# Designing a nanobody against a DUF4326 protein

The target is a DUF4326 domain-containing protein from Actinomycetes.

Target sequence: MAQRVKVEGDRYHGHVPEGATYVGRAAPGLKASPYNSPHSVGGKGCRTCGGRVHERSEVIELYRAHLREHPELVERARQELAGQDLACWCKPDQECHADVLLAVVAGQEP

Starting nanobody: QWQLVESGGGLVQAGGSLRLSCTASGFTFSDYPMGWYRQTAGNEREWVAAILTDGSTDYADSVKGRFTISRDNAKNTVYLQMNSLKPEDTAVYYCAAETEEISDLDEDDYYWGQGTPVTVSS

All structures and binding effects described here are computed, not measured.

## The CDR3 aspartates

What does D104→W/D106→W/Y111→V do to the binder's CDR3 loop? D104 nestles against target C88, W89, C90 and H97, hydrogen-bonding to the backbone of W89 and C90. D106 forms a salt bridge with target R56, and Y111 grazes target K44.

Result: The variant is predicted to bind worse than the starting design, which remains the current lead. It cannot be placed reliably on the target, so its contacts offer no explanation.

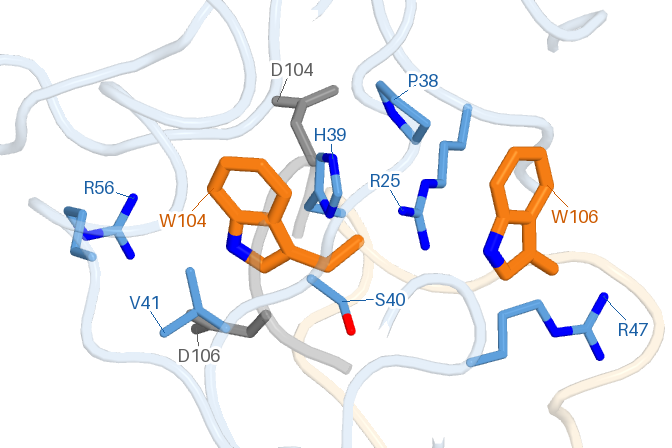
D104→W/D106→W near target R25, V41 and R56, with old side chains in gray, new ones in orange and target residues in blue. Each close-up shows one of several predicted models, with close polar atoms joined by dashes; some don't hold up in repeat predictions, and the text doesn't count them.

What about D104→Y alone? This puts an aromatic ring in place of the aspartate that bonds to the target backbone at W89 and C90.

Result: It underperforms in silico. The binding geometry is again uncertain, but tyrosine may be too bulky to reproduce the bonds of a short carboxylate.

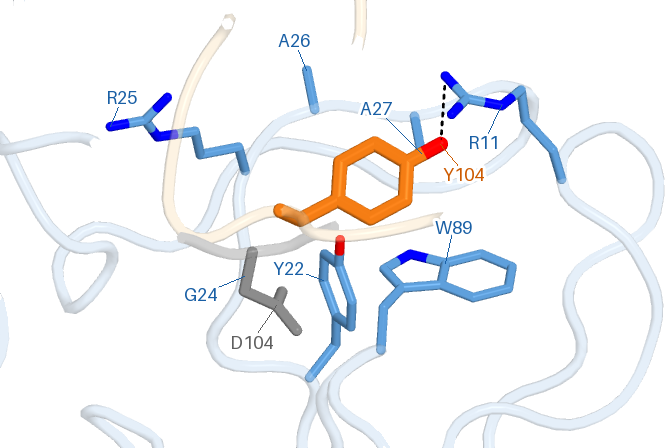
D104→Y beside target G24, R25 and W89.

How does I102→T/D106→A/Y111→F fare? Binder I102 rests against target R11, A27 and W89, while D106 pairs with target R56 and Y111 skims target K44.

Result: The combination is predicted to diminish binding. No dependable complex emerges, so the loss of a hydrophobic contact or a salt bridge is only a possible cause.

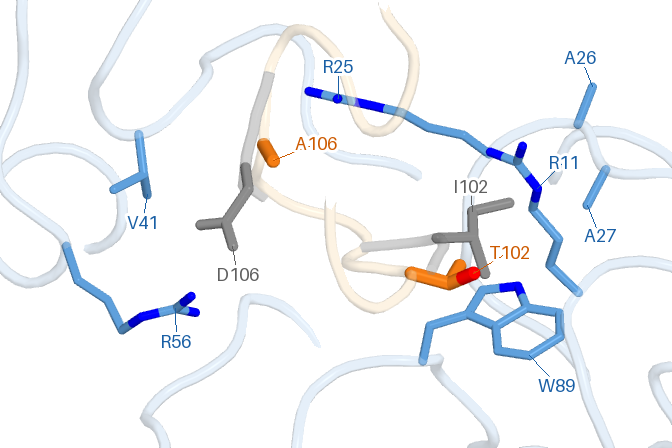
I102→T/D106→A among target R11, A27, R56 and W89.

## Around target Y12, V59 and R11

What happens with D58→L/L105→F? In CDR2, D58 only brushes target Y12 and H13. In CDR3, L105 sits in a pocket lined by target V59, C90 and H97, and its backbone bonds to that of target V41.

Result: This variant is predicted to bind far better and becomes the current lead. L58 lies against target Y12. F105 keeps the leucine's contacts and also reaches target S37, S40, R56 and C96, although binder D106 loses its salt bridge. Added hydrophobic packing is a plausible reason, but neither substitution can be credited separately.

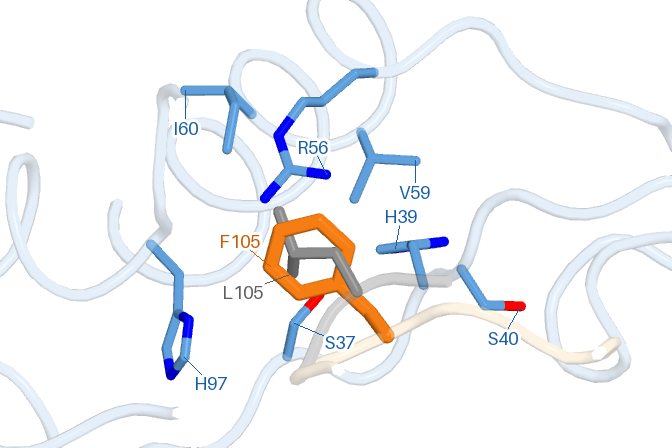
L105→F among target S37, R56, V59 and H97.

How does L58→Y/Y110→A compare? L58 touches target Y12. In CDR3, Y110 leans on target R11 and R25 and hydrogen-bonds to R11 and the backbone of A26, while its own backbone bonds to target K44.

Result: Predicted binding is essentially unchanged, and the current lead stays. Y58 has only a glancing contact with target H13, and A110 keeps just the backbone bond. A new salt bridge between binder D109 and target R11 may offset the losses.

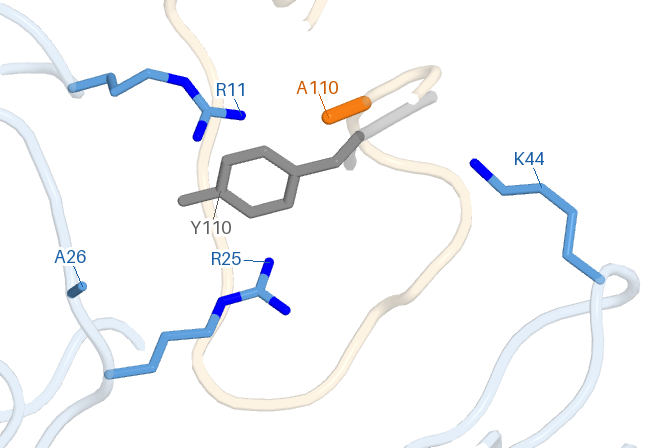
Y110→A beside target R11, R25, A26 and K44.

And Y110→E on its own? This swaps the ring lying against target R11 and R25 for a negatively charged side chain.

Result: The substitution is predicted to boost binding and is carried forward. E110 forms salt bridges with both arginines and keeps the backbone bond to target K44. A carboxylate probably complements this positive patch better than a neutral side chain does.

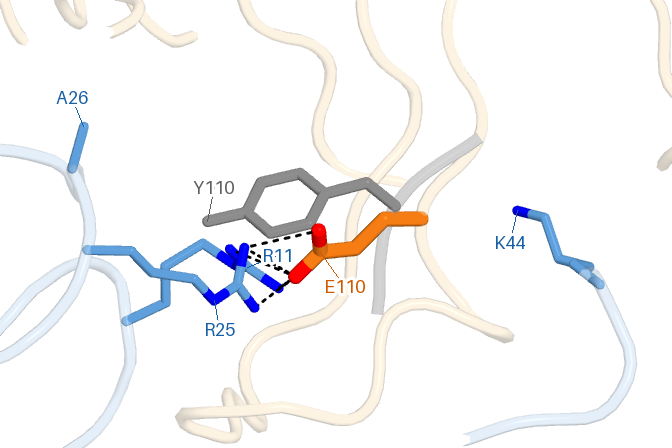
Y110→E beside target R11, R25, A26 and K44.

## The middle of CDR3

What is the effect of D104→P/D108→T? D104 still bonds to the backbone of target W89 and C90. D108 touches target G42 and bonds to the backbone of G43 and K44.

Result: By the score, the variant is far inferior to the current lead. P104 stays against target W89, C90 and H97 and gains a backbone bond to R25, but lacks the aspartate's hydrogen bonds. T108 finds no lasting partner. Losing carboxylates that grip the target backbone likely matters, though each substitution's share is unknown.

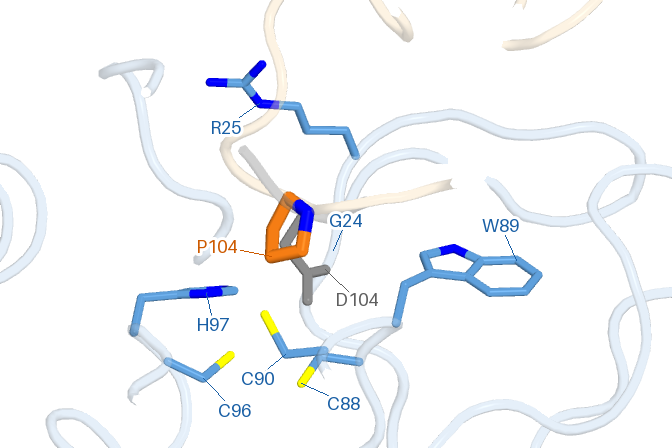
D104→P among target R25, W89, C90 and H97.

Where does L52→M/E98→Q/F105→A land? In CDR2, L52 touches target Y12. In CDR3, E98 pairs with target R11 and hydrogen-bonds to Y12, while F105 fills the pocket around target V59, I60, C90 and H97.

Result: It underperforms by a wide margin in silico. M52 keeps the Y12 contact, and Q98 hydrogen-bonds to R11 and Y12 without the salt bridge. A105 hardly reaches the pocket walls. Both the emptied pocket and the missing charge could contribute.

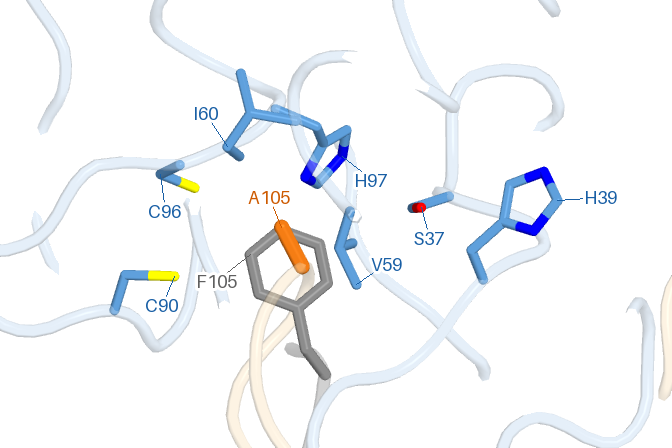
F105→A among target V59, I60, C90 and H97.

Does shortening an acid with E107→D matter? Binder E107 forms a salt bridge with target R25, and its backbone bonds to target K44.

Result: The variant is level with the current lead by the score and is not kept. D107 retains the backbone bond but drops the salt bridge, suggesting that this bridge adds little here.

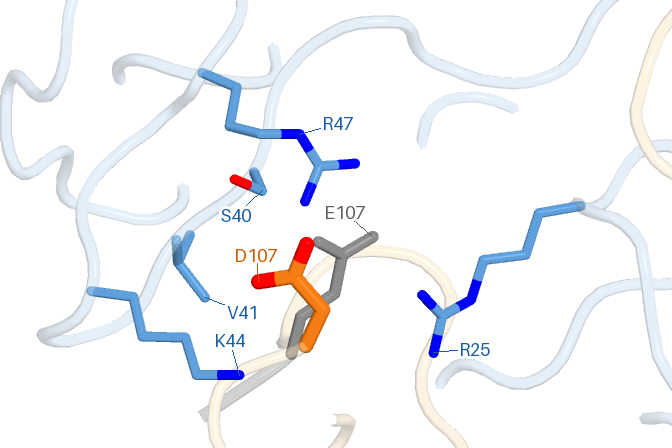
E107→D near target R25, V41 and K44.

What follows from S103→N/F105→D/E107→D? The backbone of binder S103 bonds to target R25, F105 occupies the pocket by target V59, and E107 pairs with R25.

Result: The variant is predicted to bind worse. N103 and D107 keep their backbone bonds. D105 holds on to target V41 and gains a salt bridge with R56, but the ring's packing is gone, and binder D104 loses target C88 and C90. A charge pair seems a poor exchange for hydrophobic contact here.

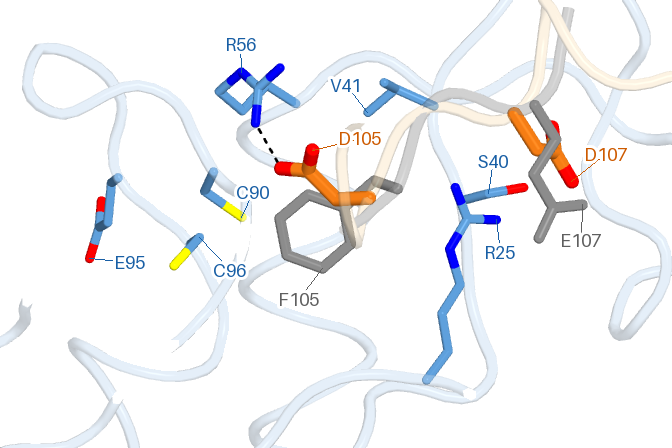
F105→D/E107→D near target R25, V41, R56 and C90.

What does S103→N do by itself? The serine's contact with target R25 runs through the binder backbone.

Result: There is no appreciable change in silico, so the current lead stands. N103 makes the same bond, as might be expected of a contact that does not use the side chain.

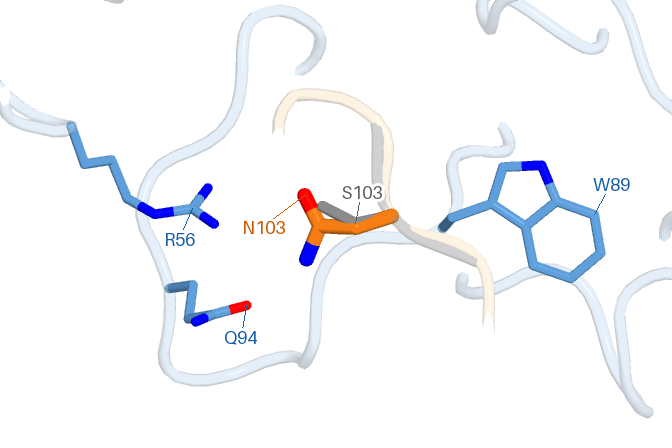
S103→N near target R56, W89 and Q94.

How about L58→I/F105→D/E107→D? L58 lies on target Y12, F105 sits against target V59 and its neighbours, and E107 bridges to target R25.

Result: This set is predicted to diminish binding sharply. I58 still touches Y12, and D107 keeps its backbone bond. D105 pairs with target R56 and hydrogen-bonds to H97, while binder D104 again lets go of target C90. Placing a charge in the pocket is the likely problem, though the contacts do not explain why this variant loses more than the earlier one with D105.

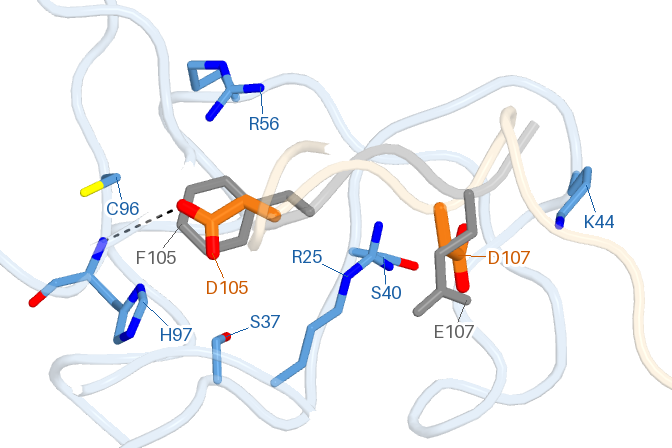
F105→D/E107→D near target R25, K44, R56 and H97.

What comes of S103→N/F105→L/D109→N? S103 has its backbone bond to target R25, and F105 spans the pocket from target S37 to H97. Binder D109 has no consistent target partner.

Result: The variant outperforms the current lead in silico and replaces it. N103 now also hydrogen-bonds to target R56 and Q94 and touches C90. L105 rests on target R56 and V59 and keeps the V41 bond, while N109 remains unpartnered. Since S103→N alone makes no difference, the gain appears to need at least one of the other substitutions. Leucine may leave room for N103 to engage, or N109 may ease repulsion within an acidic loop.

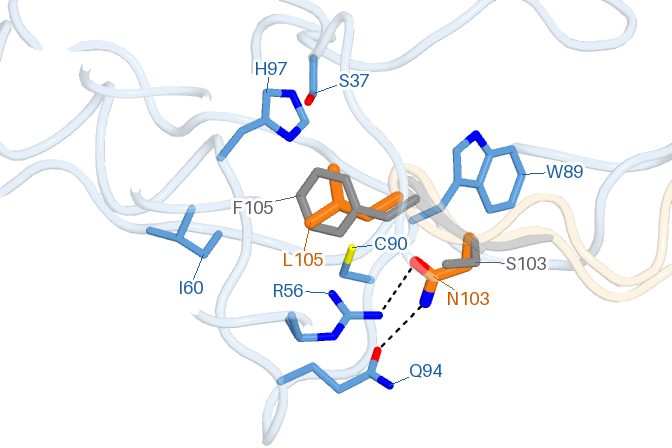
F105→L/S103→N among target R56, C90, Q94 and H97.

## The target loops at R11 and K44

Does E100→L change anything? In CDR3, E100 lies against target D10 and Y12 and shares a backbone hydrogen bond with R11.

Result: Predicted binding holds steady, and the substitution is not adopted. L100 makes the same contacts, so they apparently do not depend on charge.

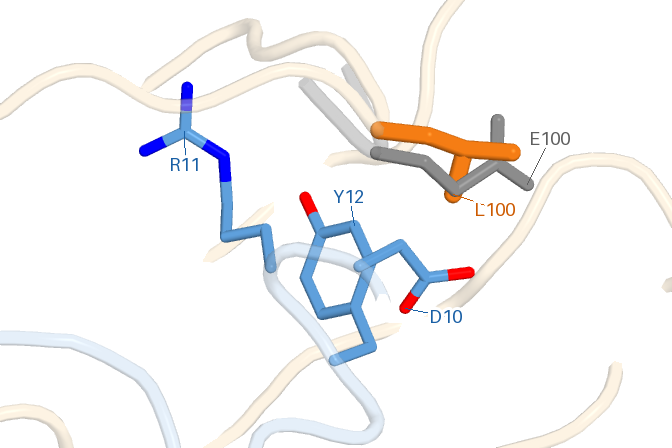
E100→L beside target D10, R11 and Y12.

What about S56→G/E100→L/E107→D? Binder S56, in CDR2, makes no persistent contact. E100 lies along target D10 to Y12, and E107 now forms salt bridges with target R25 and R47.

Result: Superior by the score, this variant becomes the current lead. G56 stays out of steady contact, and L100 preserves the glutamate's contacts. D107 gives up the salt bridges and settles against the target loop from V41 to K44, hydrogen-bonding to its backbone. That fit may help, but E100→L and E107→D have each been neutral alone, the latter in an earlier lead. The gain could arise from the combination or from an indirect effect of G56.

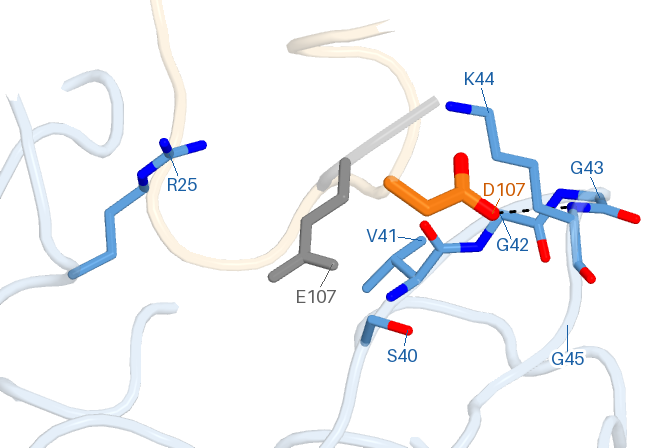
E107→D beside target V41, G42, G43 and K44.

How does Y111→D fare? Near the end of CDR3, Y111 rests against target K44.

Result: The variant is predicted to bind far worse. D111 keeps that contact and even adds a salt bridge, so the local contacts do not explain the drop. Elsewhere, binder D104 loses its bond to target C90, and framework W47 shifts from target Y12 to A27. The tyrosine may help hold the loop in position.

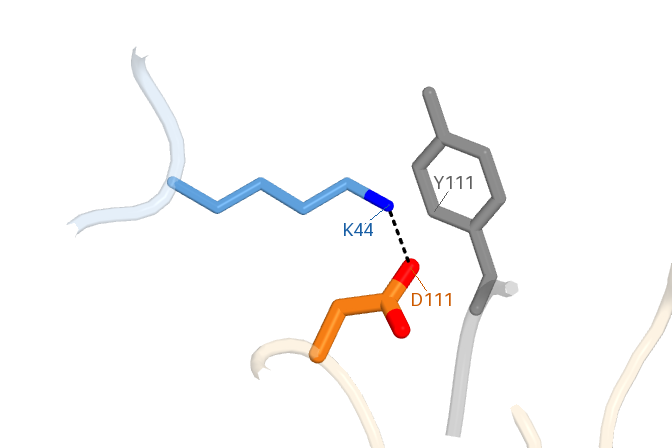
Y111→D beside target K44, with the old binder laid onto the new pose.

What happens when N109→D restores the original aspartate? In the current lead, the backbone of N109 hydrogen-bonds to target R11.

Result: The reversal underperforms in silico, so N109 stays. D109 loses that bond and merely grazes target K44, while binder D104 loses its bond to target C90. Another negative charge may unsettle this already acidic loop.

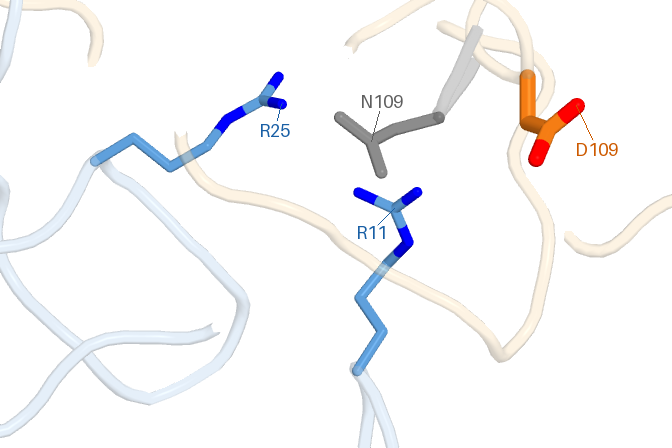
N109→D near target R11 and R25.

## The whole interface

The best design is the lead produced by S56→G/E100→L/E107→D. Relative to the start it carries S56→G/D58→L/E100→L/S103→N/E107→D/D109→N/Y110→E. It is predicted to bind far better than the start, and its interface is modelled with confidence.

Final nanobody: QWQLVESGGGLVQAGGSLRLSCTASGFTFSDYPMGWYRQTAGNEREWVAAILTDGGTLYADSVKGRFTISRDNAKNTVYLQMNSLKPEDTAVYYCAAETLEINDLDDDNEYWGQGTPVTVSS

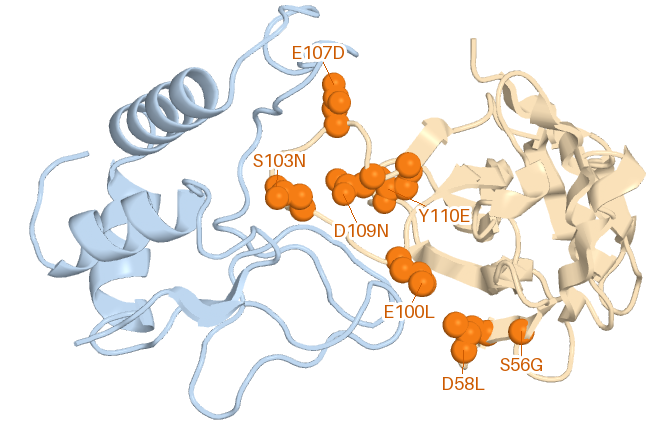
The final complex, with the target in pale blue, the binder in pale orange and side chains that differ from the start as orange spheres.

The predictions favor a CDR3 with precisely placed acids. Short aspartates at binder positions 104 and 107 bond to the target backbone around W89 and G43, although D107 gives no gain when tried alone. E110 pairs with target R11 and R25, a benefit seen in isolation. D106 and the polar N103 meet target R56, and E98 hydrogen-bonds to target Y12.

They also favor hydrophobic support. Binder W47, A50, L52, L58 and L100 gather around target Y12, and I102 lies against target R11 and W89. Position 105 suits a substantial nonpolar side chain, with both leucine and phenylalanine appearing in improved designs. Neutral asparagine is preferred to aspartate at 109, and tyrosine is strongly preferred to aspartate at 111.

The computed results argue against aromatics or proline at binder position 104 and against alanine or aspartate at 105, although only D104→Y among these is tested alone. They also discourage adding acids simply because a target lysine or arginine is nearby: variants with aspartate at 105 or 111 gain a salt bridge and are still predicted to bind worse.